Side-chain substitutions in a minibinder against a Rhodobacterales helix-turn-helix protein

Target, a helix-turn-helix type 11 domain-containing protein from Rhodobacterales (possibly a single domain): MLSTDPRTMNLVALGVAKLSFGSLSTMRRYLGNDLELGLIGFAVVLRTRRDWFEYVQHHGLTDAVIGMINSHKGYTTSIYEIANFTGISRATVRRKMAKLEQLGIVERTREGSWSLIDFQHGEPSRPALMLQEMLRCYITVTQTLEQLLPDEVDQAKALSAKEGAPVAPDALLEDEADDKRKRGQSLD

Starting binder, 64 residues: MTFYQFLYMILQFYRLLIMYLIDKTKSKKKKEFLKDLYFKTEFWMKVVKQFGNIFEGNFDDFFD

Computed backbone of the complex, before any changes:
Amino acid sequence: MLSTDPRTMNLVALGVAKLSFGSLSTMRRYLGNDLELGLIGFAVVLRTRRDWFEYVQHHGLTDAVIGMINSHKGYTTSIYEIANFTGISRATVRRKMAKLEQLGIVERTREGSWSLIDFQHGEPSRPALMLQEMLRCYITVTQTLEQLLPDEVDQAKALSAKEGAPVAPDALLEDEADDKRKRGQSLD
Amino acid sequence: MTFYQFLYMILQFYRLLIMYLIDKTKSKKKKEFLKDLYFKTEFWMKVVKQFGNIFEGNFDDFFD
């Protein structure tokens, strides 16, 4: 739990605002007024990758785990699932999914479900440029906020690591080093 | 979807993007930076959740 000191809460609120504004401002520049298209696209990514965060939390953020996760095709999703996840009507989700398909971001499976097309190397695309800009802004904002809130951030990160990070991050890294080949093969 | 739910979703997306970049990066120094950024992103996700709980009543005024 974060400190309830009013000054700390005000600086953290500013940080939340800066993170939100940076992300939304970038999306607006690349997507125009079709922010729902972006929201639906992000929902597809999150629903098709929904178990990876818990897996990393249990096994550690290691090269072997990351390699396994990034080689996995992911789950499929549906118009119904995305509509429930986002709160956007099924009719709108259906239309926007078709647009994402035209853009080469999603594809319909033979079973009628939807899957994310793997992120590909190659020519810069407008979605890829948007993501690069969003990440750059995110890094800049987070670095600035850490300079303004070093003690509060360090204390909150320590609590977060104890609660949400691996129960034994060093133990997972130790186990990963000893079992790296075996764990990578068994995580298929 | 509420504002804090939306921001939480964006931060989750940043975690996925960071993991992708770690896999693509060959520099050990850049990988360590990206791994650190991953855990900082988890921190901000907890902050956003806490702030959603704190400002819950004030958020409704935005939509009314």

The site was largely helical and hydrophobic. The binder's first helix lay against target Phe42, Leu46, Phe53 and Met134, and its second against target Val12, Leu61 and Tyr138, with salt bridges to target Asp63 and Glu146. All structures and binding effects here are model predictions, and experiments might show otherwise. Substitutions always refer to the binder.

1. Phe3Tyr left predicted binding unchanged. Near the start of the first helix, the ring still touched target Ser20, and its new hydroxyl hydrogen-bonded to that serine without evident benefit. The starting design was kept.

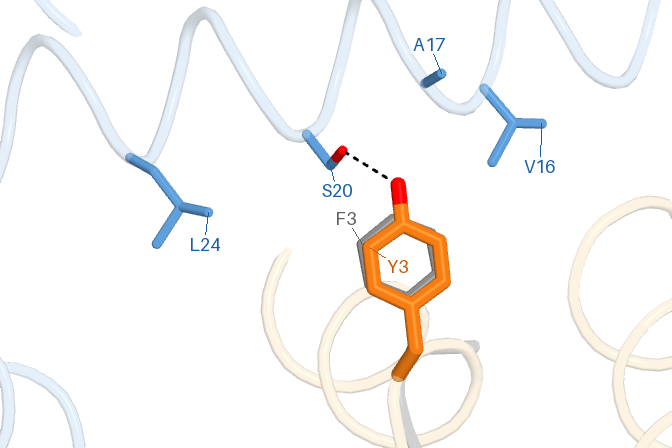
Phe3Tyr near target Ser20 and Leu24, with the old side chain gray, the new one orange and target residues blue. Only one of the repeated predictions is pictured each time, with dashes for its possible hydrogen bonds; the description keeps to bonds found in a majority of the models.

2. Gln12Val was predicted to be tolerated, but offered no gain and was not kept. The binder shifted, yet valine met target Leu46 and Phe53 as glutamine had, suggesting that this contact did not need the amide.

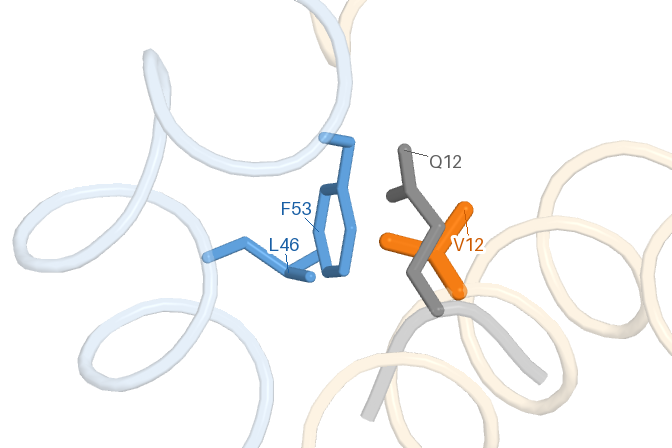
Gln12Val beside target Leu46 and Phe53.

3. With Gln12Asn, Lys31Glu and Tyr38Lys, predicted affinity fell sharply. The binder could no longer be placed reliably. Lys31 had paired with target Asp63, which glutamate would probably repel, and Tyr38 had covered target Val56 and Leu61, a poor setting for a charge. Asparagine also shortened position 12, so the cause could not be isolated.

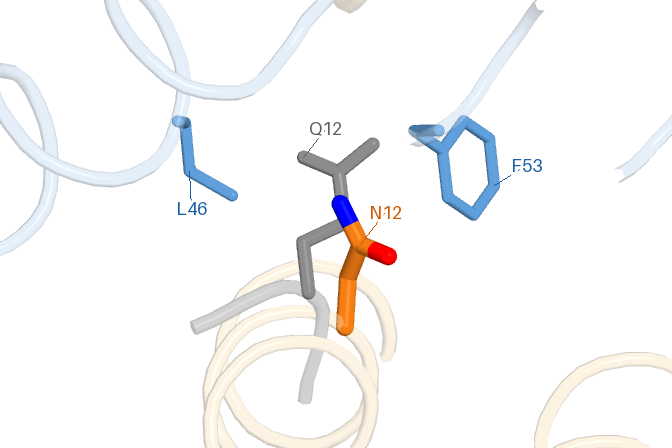
Gln12Asn with target Leu46 and Phe53.

4. Tyr14Pro with Lys40Arg was predicted to be severely damaging. No dependable complex emerged. Tyr14 had hydrogen-bonded to target Ser23 and the Met134 backbone while resting against Tyr138. Proline removes that ring and disrupts helices, making it a likelier culprit than arginine, which retained the charge facing target Glu146.

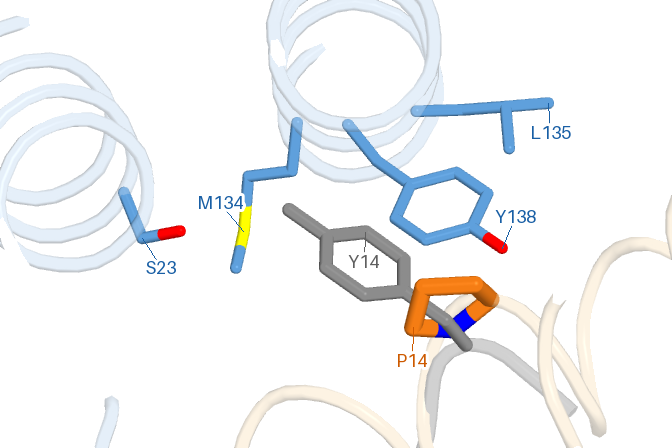
Tyr14Pro among target Ser23, Met134 and Tyr138.

5. Tyr14Phe and Gln50Lys improved predicted binding. Phe14 gave up the hydroxyl's hydrogen bonds but stayed against target Met134 and Tyr138 and added Leu135, so a nonpolar ring may suit this pocket. Position 50 only grazed target Met1 and Leu2 before and after. Both substitutions were carried forward in the best design so far.

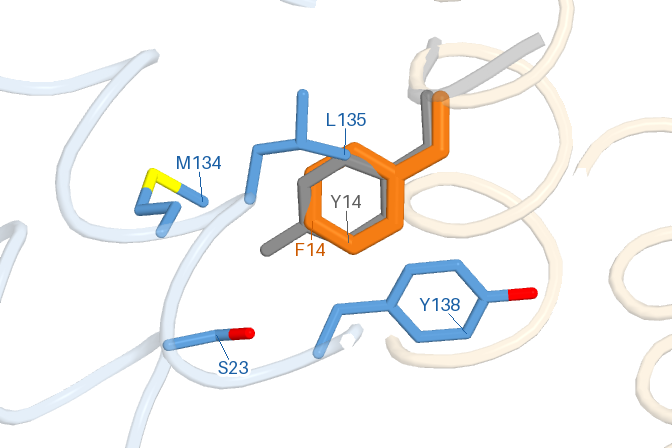
Tyr14Phe with target Ser23, Met134, Leu135 and Tyr138.

6. The modelled interface deteriorated with Phe14Ile, Leu16Asp and Ile22Tyr. Ile14 reached only target Tyr138. Asp16 formed a salt bridge with target Arg49 but lost leucine's contacts with Val45 and Leu46, while Tyr22 gained a hydrogen bond to the backbone of target Leu61. The new polar bonds apparently did not repay the lost hydrophobic contact, and the variant was dropped.

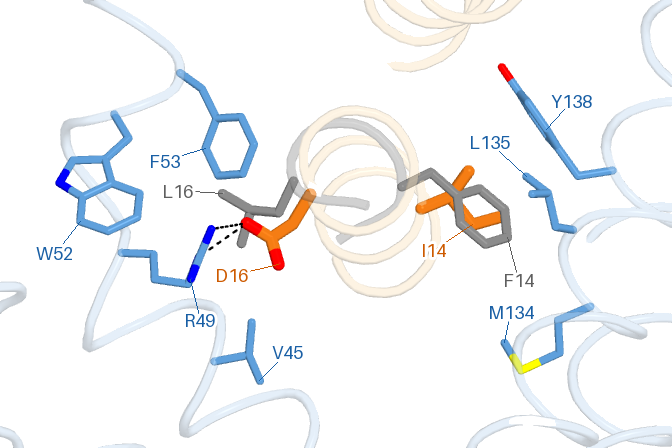
Leu16Asp and Phe14Ile with target Val45, Arg49, Met134 and Tyr138.

7. Predicted affinity rose with Met19Ile, Phe39Tyr and Phe51Ile. The binder shifted, and position 19 exchanged target Leu61 for Trp52 and Ile66 while keeping Phe53. Tyr39 retained target Leu61 and Ser160, and Ile51 kept target Met9 but lost Val12. A branched side chain may fit well against the target's aromatic pair, although no substitution could be credited alone. This became the best design so far.

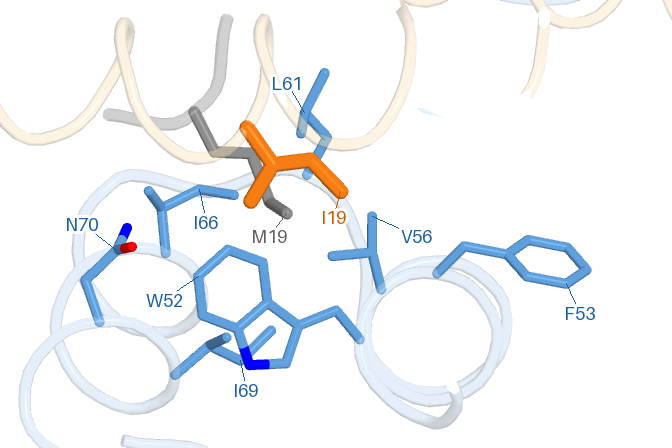
Met19Ile near target Trp52, Phe53, Leu61 and Ile66.

8. Phe55Tyr was predicted to boost binding. Neither ring made lasting contact with the target, so local contacts did not explain the gain. Elsewhere on the second helix, binder Asp36 formed a salt bridge with target Lys157 and binder Lys40 reached target Val153, hinting at an indirect effect. Tyr55 joined the best design so far.

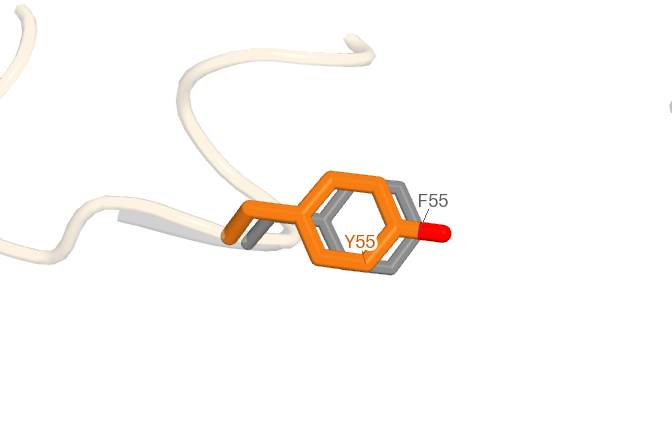
Phe55Tyr, with no target residue close enough to be drawn.

9. Phe14Val with Tyr20Asn greatly reduced predicted binding. Val14 kept target Tyr138 but lost Leu19 and Met134. Asn20 gave up tyrosine's contact with target Trp52 and its hydrogen bond to Asp118. Both replacements were probably too short to span these gaps, and neither was kept.

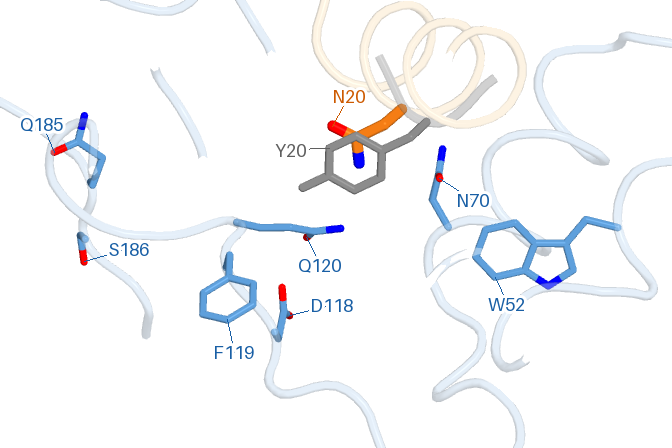
Tyr20Asn near target Trp52, Asn70 and Asp118.

10. Arg15Leu with Thr41Ser was predicted to diminish binding. Leu15 still met target Phe53, though without a charge that could interact with the ring. Ser41 preserved the hydrogen bond to target Tyr138 but lost the close packing, presumably for lack of threonine's methyl group. The pair was discarded.

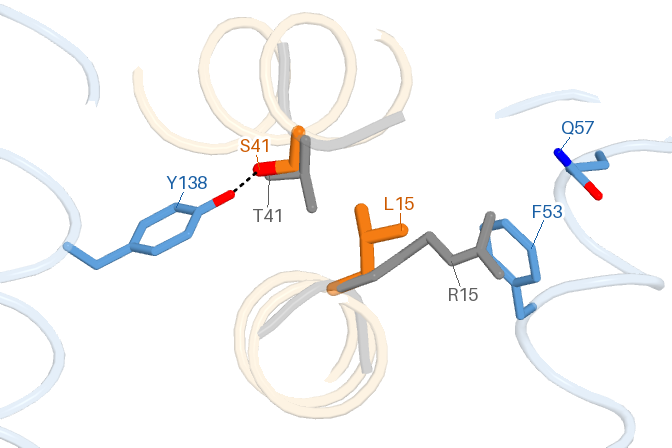
Arg15Leu and Thr41Ser with target Phe53, Gln57 and Tyr138.

11. Leu11Val and Val47Leu made the modelled interface deteriorate markedly. The shorter Val11 lost target Val16 and only brushed Leu19, while the longer Leu47 kept target Val12 but traded Met9 for Leu2. These substitutions were not kept, and they suggest that shape matters even among aliphatic residues.

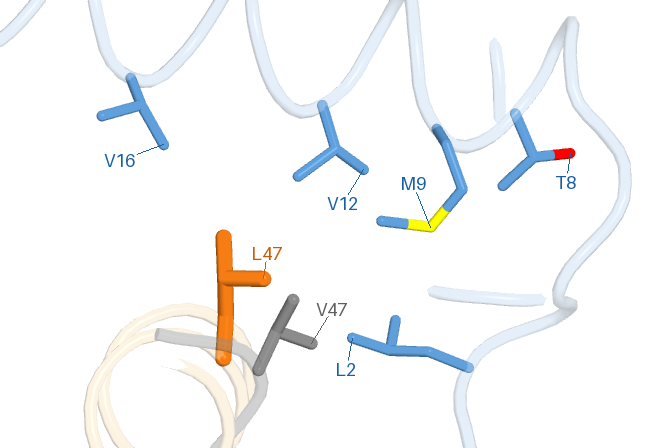
Val47Leu near target Leu2, Met9 and Val12.

12. Predicted affinity fell with Lys40Leu and Ile51Val. Leu40 still touched target Val153 and Lys157, but lost Thr142 and the salt bridge to Glu146. Val51 met target Met9 as before. Losing the salt bridge plausibly outweighed any relief of repulsion from target Lys157, and the best design so far stood.

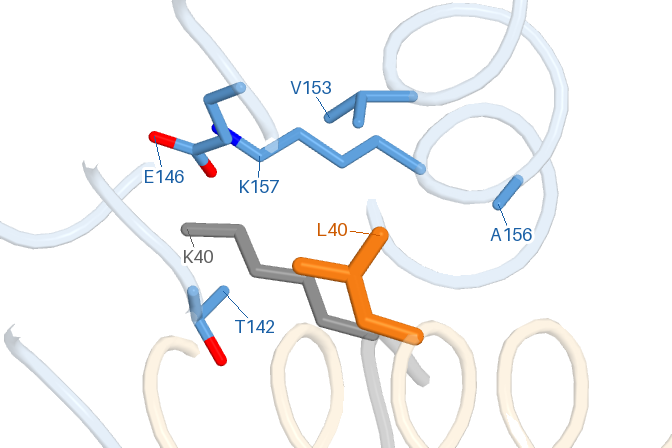
Lys40Leu with target Thr142, Glu146, Val153 and Lys157.

13. Phe3Tyr, now made in the best design so far, was predicted to be highly damaging. Phe3 had by then left target Ser20 and only skimmed Ala17. Tyrosine touched target Ala13 and hydrogen-bonded to its backbone, while distant binder Glu42 lost its hydrogen bond to target Gln57. The local contacts did not explain the drop, but a substitution tolerated earlier had to be rejected in this background.

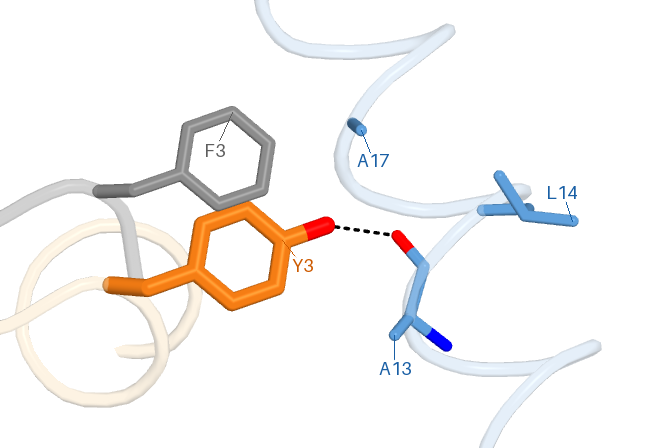
Phe3Tyr beside target Ala13 and Ala17.

14. With Phe13Lys and Trp44Leu, predicted binding was drastically reduced. The model found no reliable placement. Phe13 had sat among target Phe42, Val45, Leu131 and Met134, where burying a charge would be costly. Trp44 had spanned target Val12, Tyr138 and Leu145, an area leucine would struggle to cover. Either could have been responsible, and both were dropped.

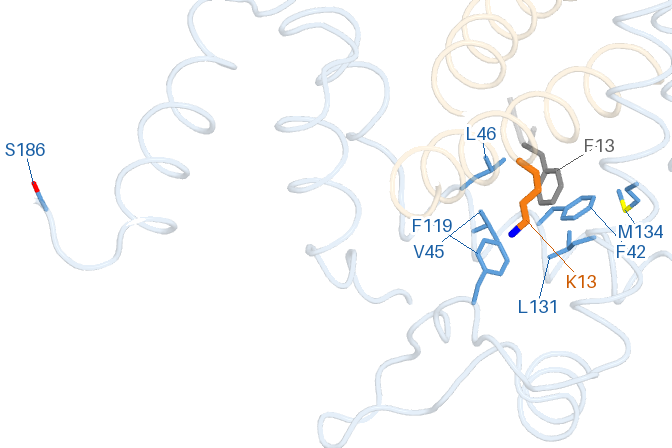
Phe13Lys among target Phe42, Val45, Leu131 and Met134.

15. Phe14Thr, Arg15Asp and Phe62Tyr were predicted to diminish binding greatly. Thr14 lost target Leu19 and Met134, as valine had, and Asp15 met target Trp52 instead of Phe53. In the third helix, Tyr62 replaced packing against target Phe85 with a hydrogen bond to its backbone. The rejected variant again pointed to a need for a ring at position 14, though that was never tested alone.

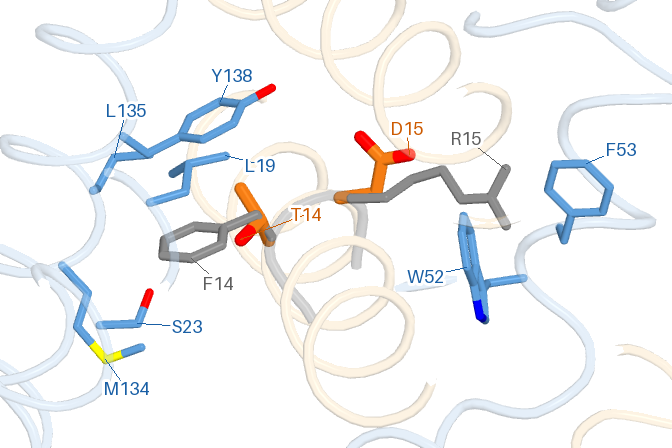
Phe14Thr and Arg15Asp with target Leu19, Trp52, Phe53 and Met134.

16. Predicted binding was unchanged by Trp44Phe and Lys50Tyr, which were not adopted. Phe44 kept target Val12, Thr142 and Leu145 but lost Tyr138, Val153 and the hydrogen bond to Thr142. Tyr50 kept target Thr4 and exchanged Leu2 for Met9. A smaller aromatic may suffice at position 44, unless Tyr50 offset a loss.

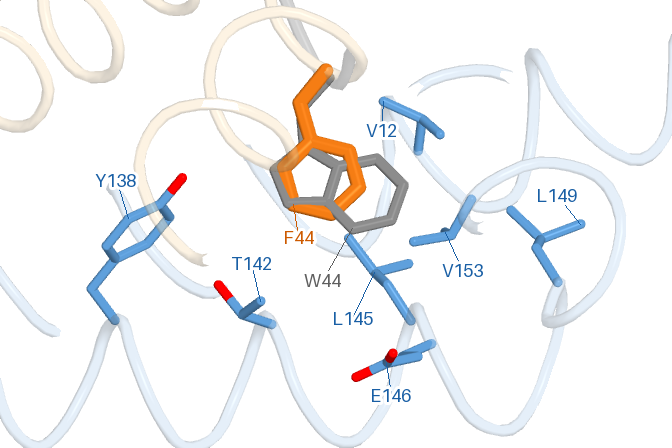
Trp44Phe with target Val12, Tyr138, Thr142 and Leu145.

17. Ile19Val was predicted to be tolerated. Valine lost contact with target Trp52, Phe53 and Val56, while its backbone hydrogen-bonded to target Asn70 and binder Leu16 reached target Phe53. Isoleucine was retained, but its contacts seemed dispensable, which cautions against crediting them for the gain in variant 7.

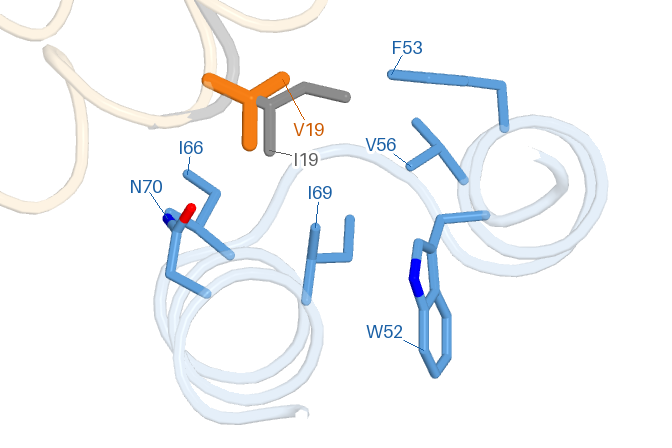
Ile19Val near target Trp52, Phe53, Val56 and Asn70.

18. Predicted affinity fell steeply with Leu17Val, Tyr39Phe and Lys40Tyr. Val17 lost leucine's faint contact with target Leu131 and Leu135, and Phe39 kept target Leu61 but not Ser160. Tyr40 replaced the salt bridge to target Glu146 with a hydrogen bond and lost Val153 and Lys157. The charge at position 40 may again have been missed, and the variant was set aside.

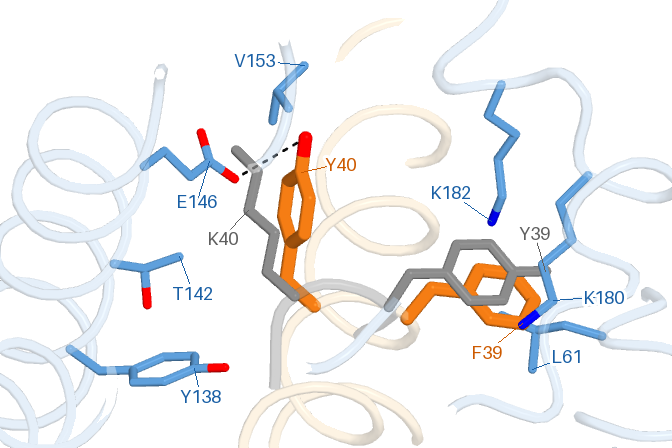
Lys40Tyr and Tyr39Phe with target Leu61, Thr142, Glu146 and Val153.

The best design overall was variant 8, carrying Tyr14Phe, Met19Ile, Phe39Tyr, Gln50Lys, Phe51Ile and Phe55Tyr. Its interface was confidently modelled, and its predicted binding was greatly improved over the start.

Final binder: MTFYQFLYMILQFFRLLIIYLIDKTKSKKKKEFLKDLYYKTEFWMKVVKKIGNIYEGNFDDFFD

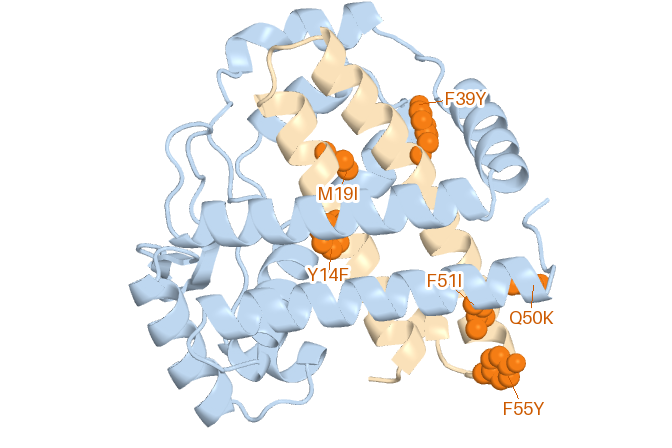
The final complex, with the target pale blue, the binder pale orange and side chains that differ from the start as orange spheres.

Although many positions changed only in combination, the predictions favored an aromatic core on the binder: Phe13 against target Phe42 and Leu131, Phe14 against target Leu19, Met134 and Tyr138, and Trp or possibly Phe at 44 against target Val12 and Leu145. Around it they favored binder Leu11, Leu16 and Val47 on hydrophobic surface, Arg15 against target Phe53, and tyrosines at 20 and 38. Binder Lys40 paired with target Glu146, and Thr41 both touched and hydrogen-bonded to target Tyr138. Binder positions 12 and 19 accepted valine, and Tyr55 helped without steady target contact.

The predictions argued against proline or small branched residues at binder position 14, new charges on hydrophobic patches, uncharged replacements for Lys40, and tyrosine at position 3 in the final background. Overall, they favored keeping the hydrophobic surface well covered over trading that coverage for new polar bonds.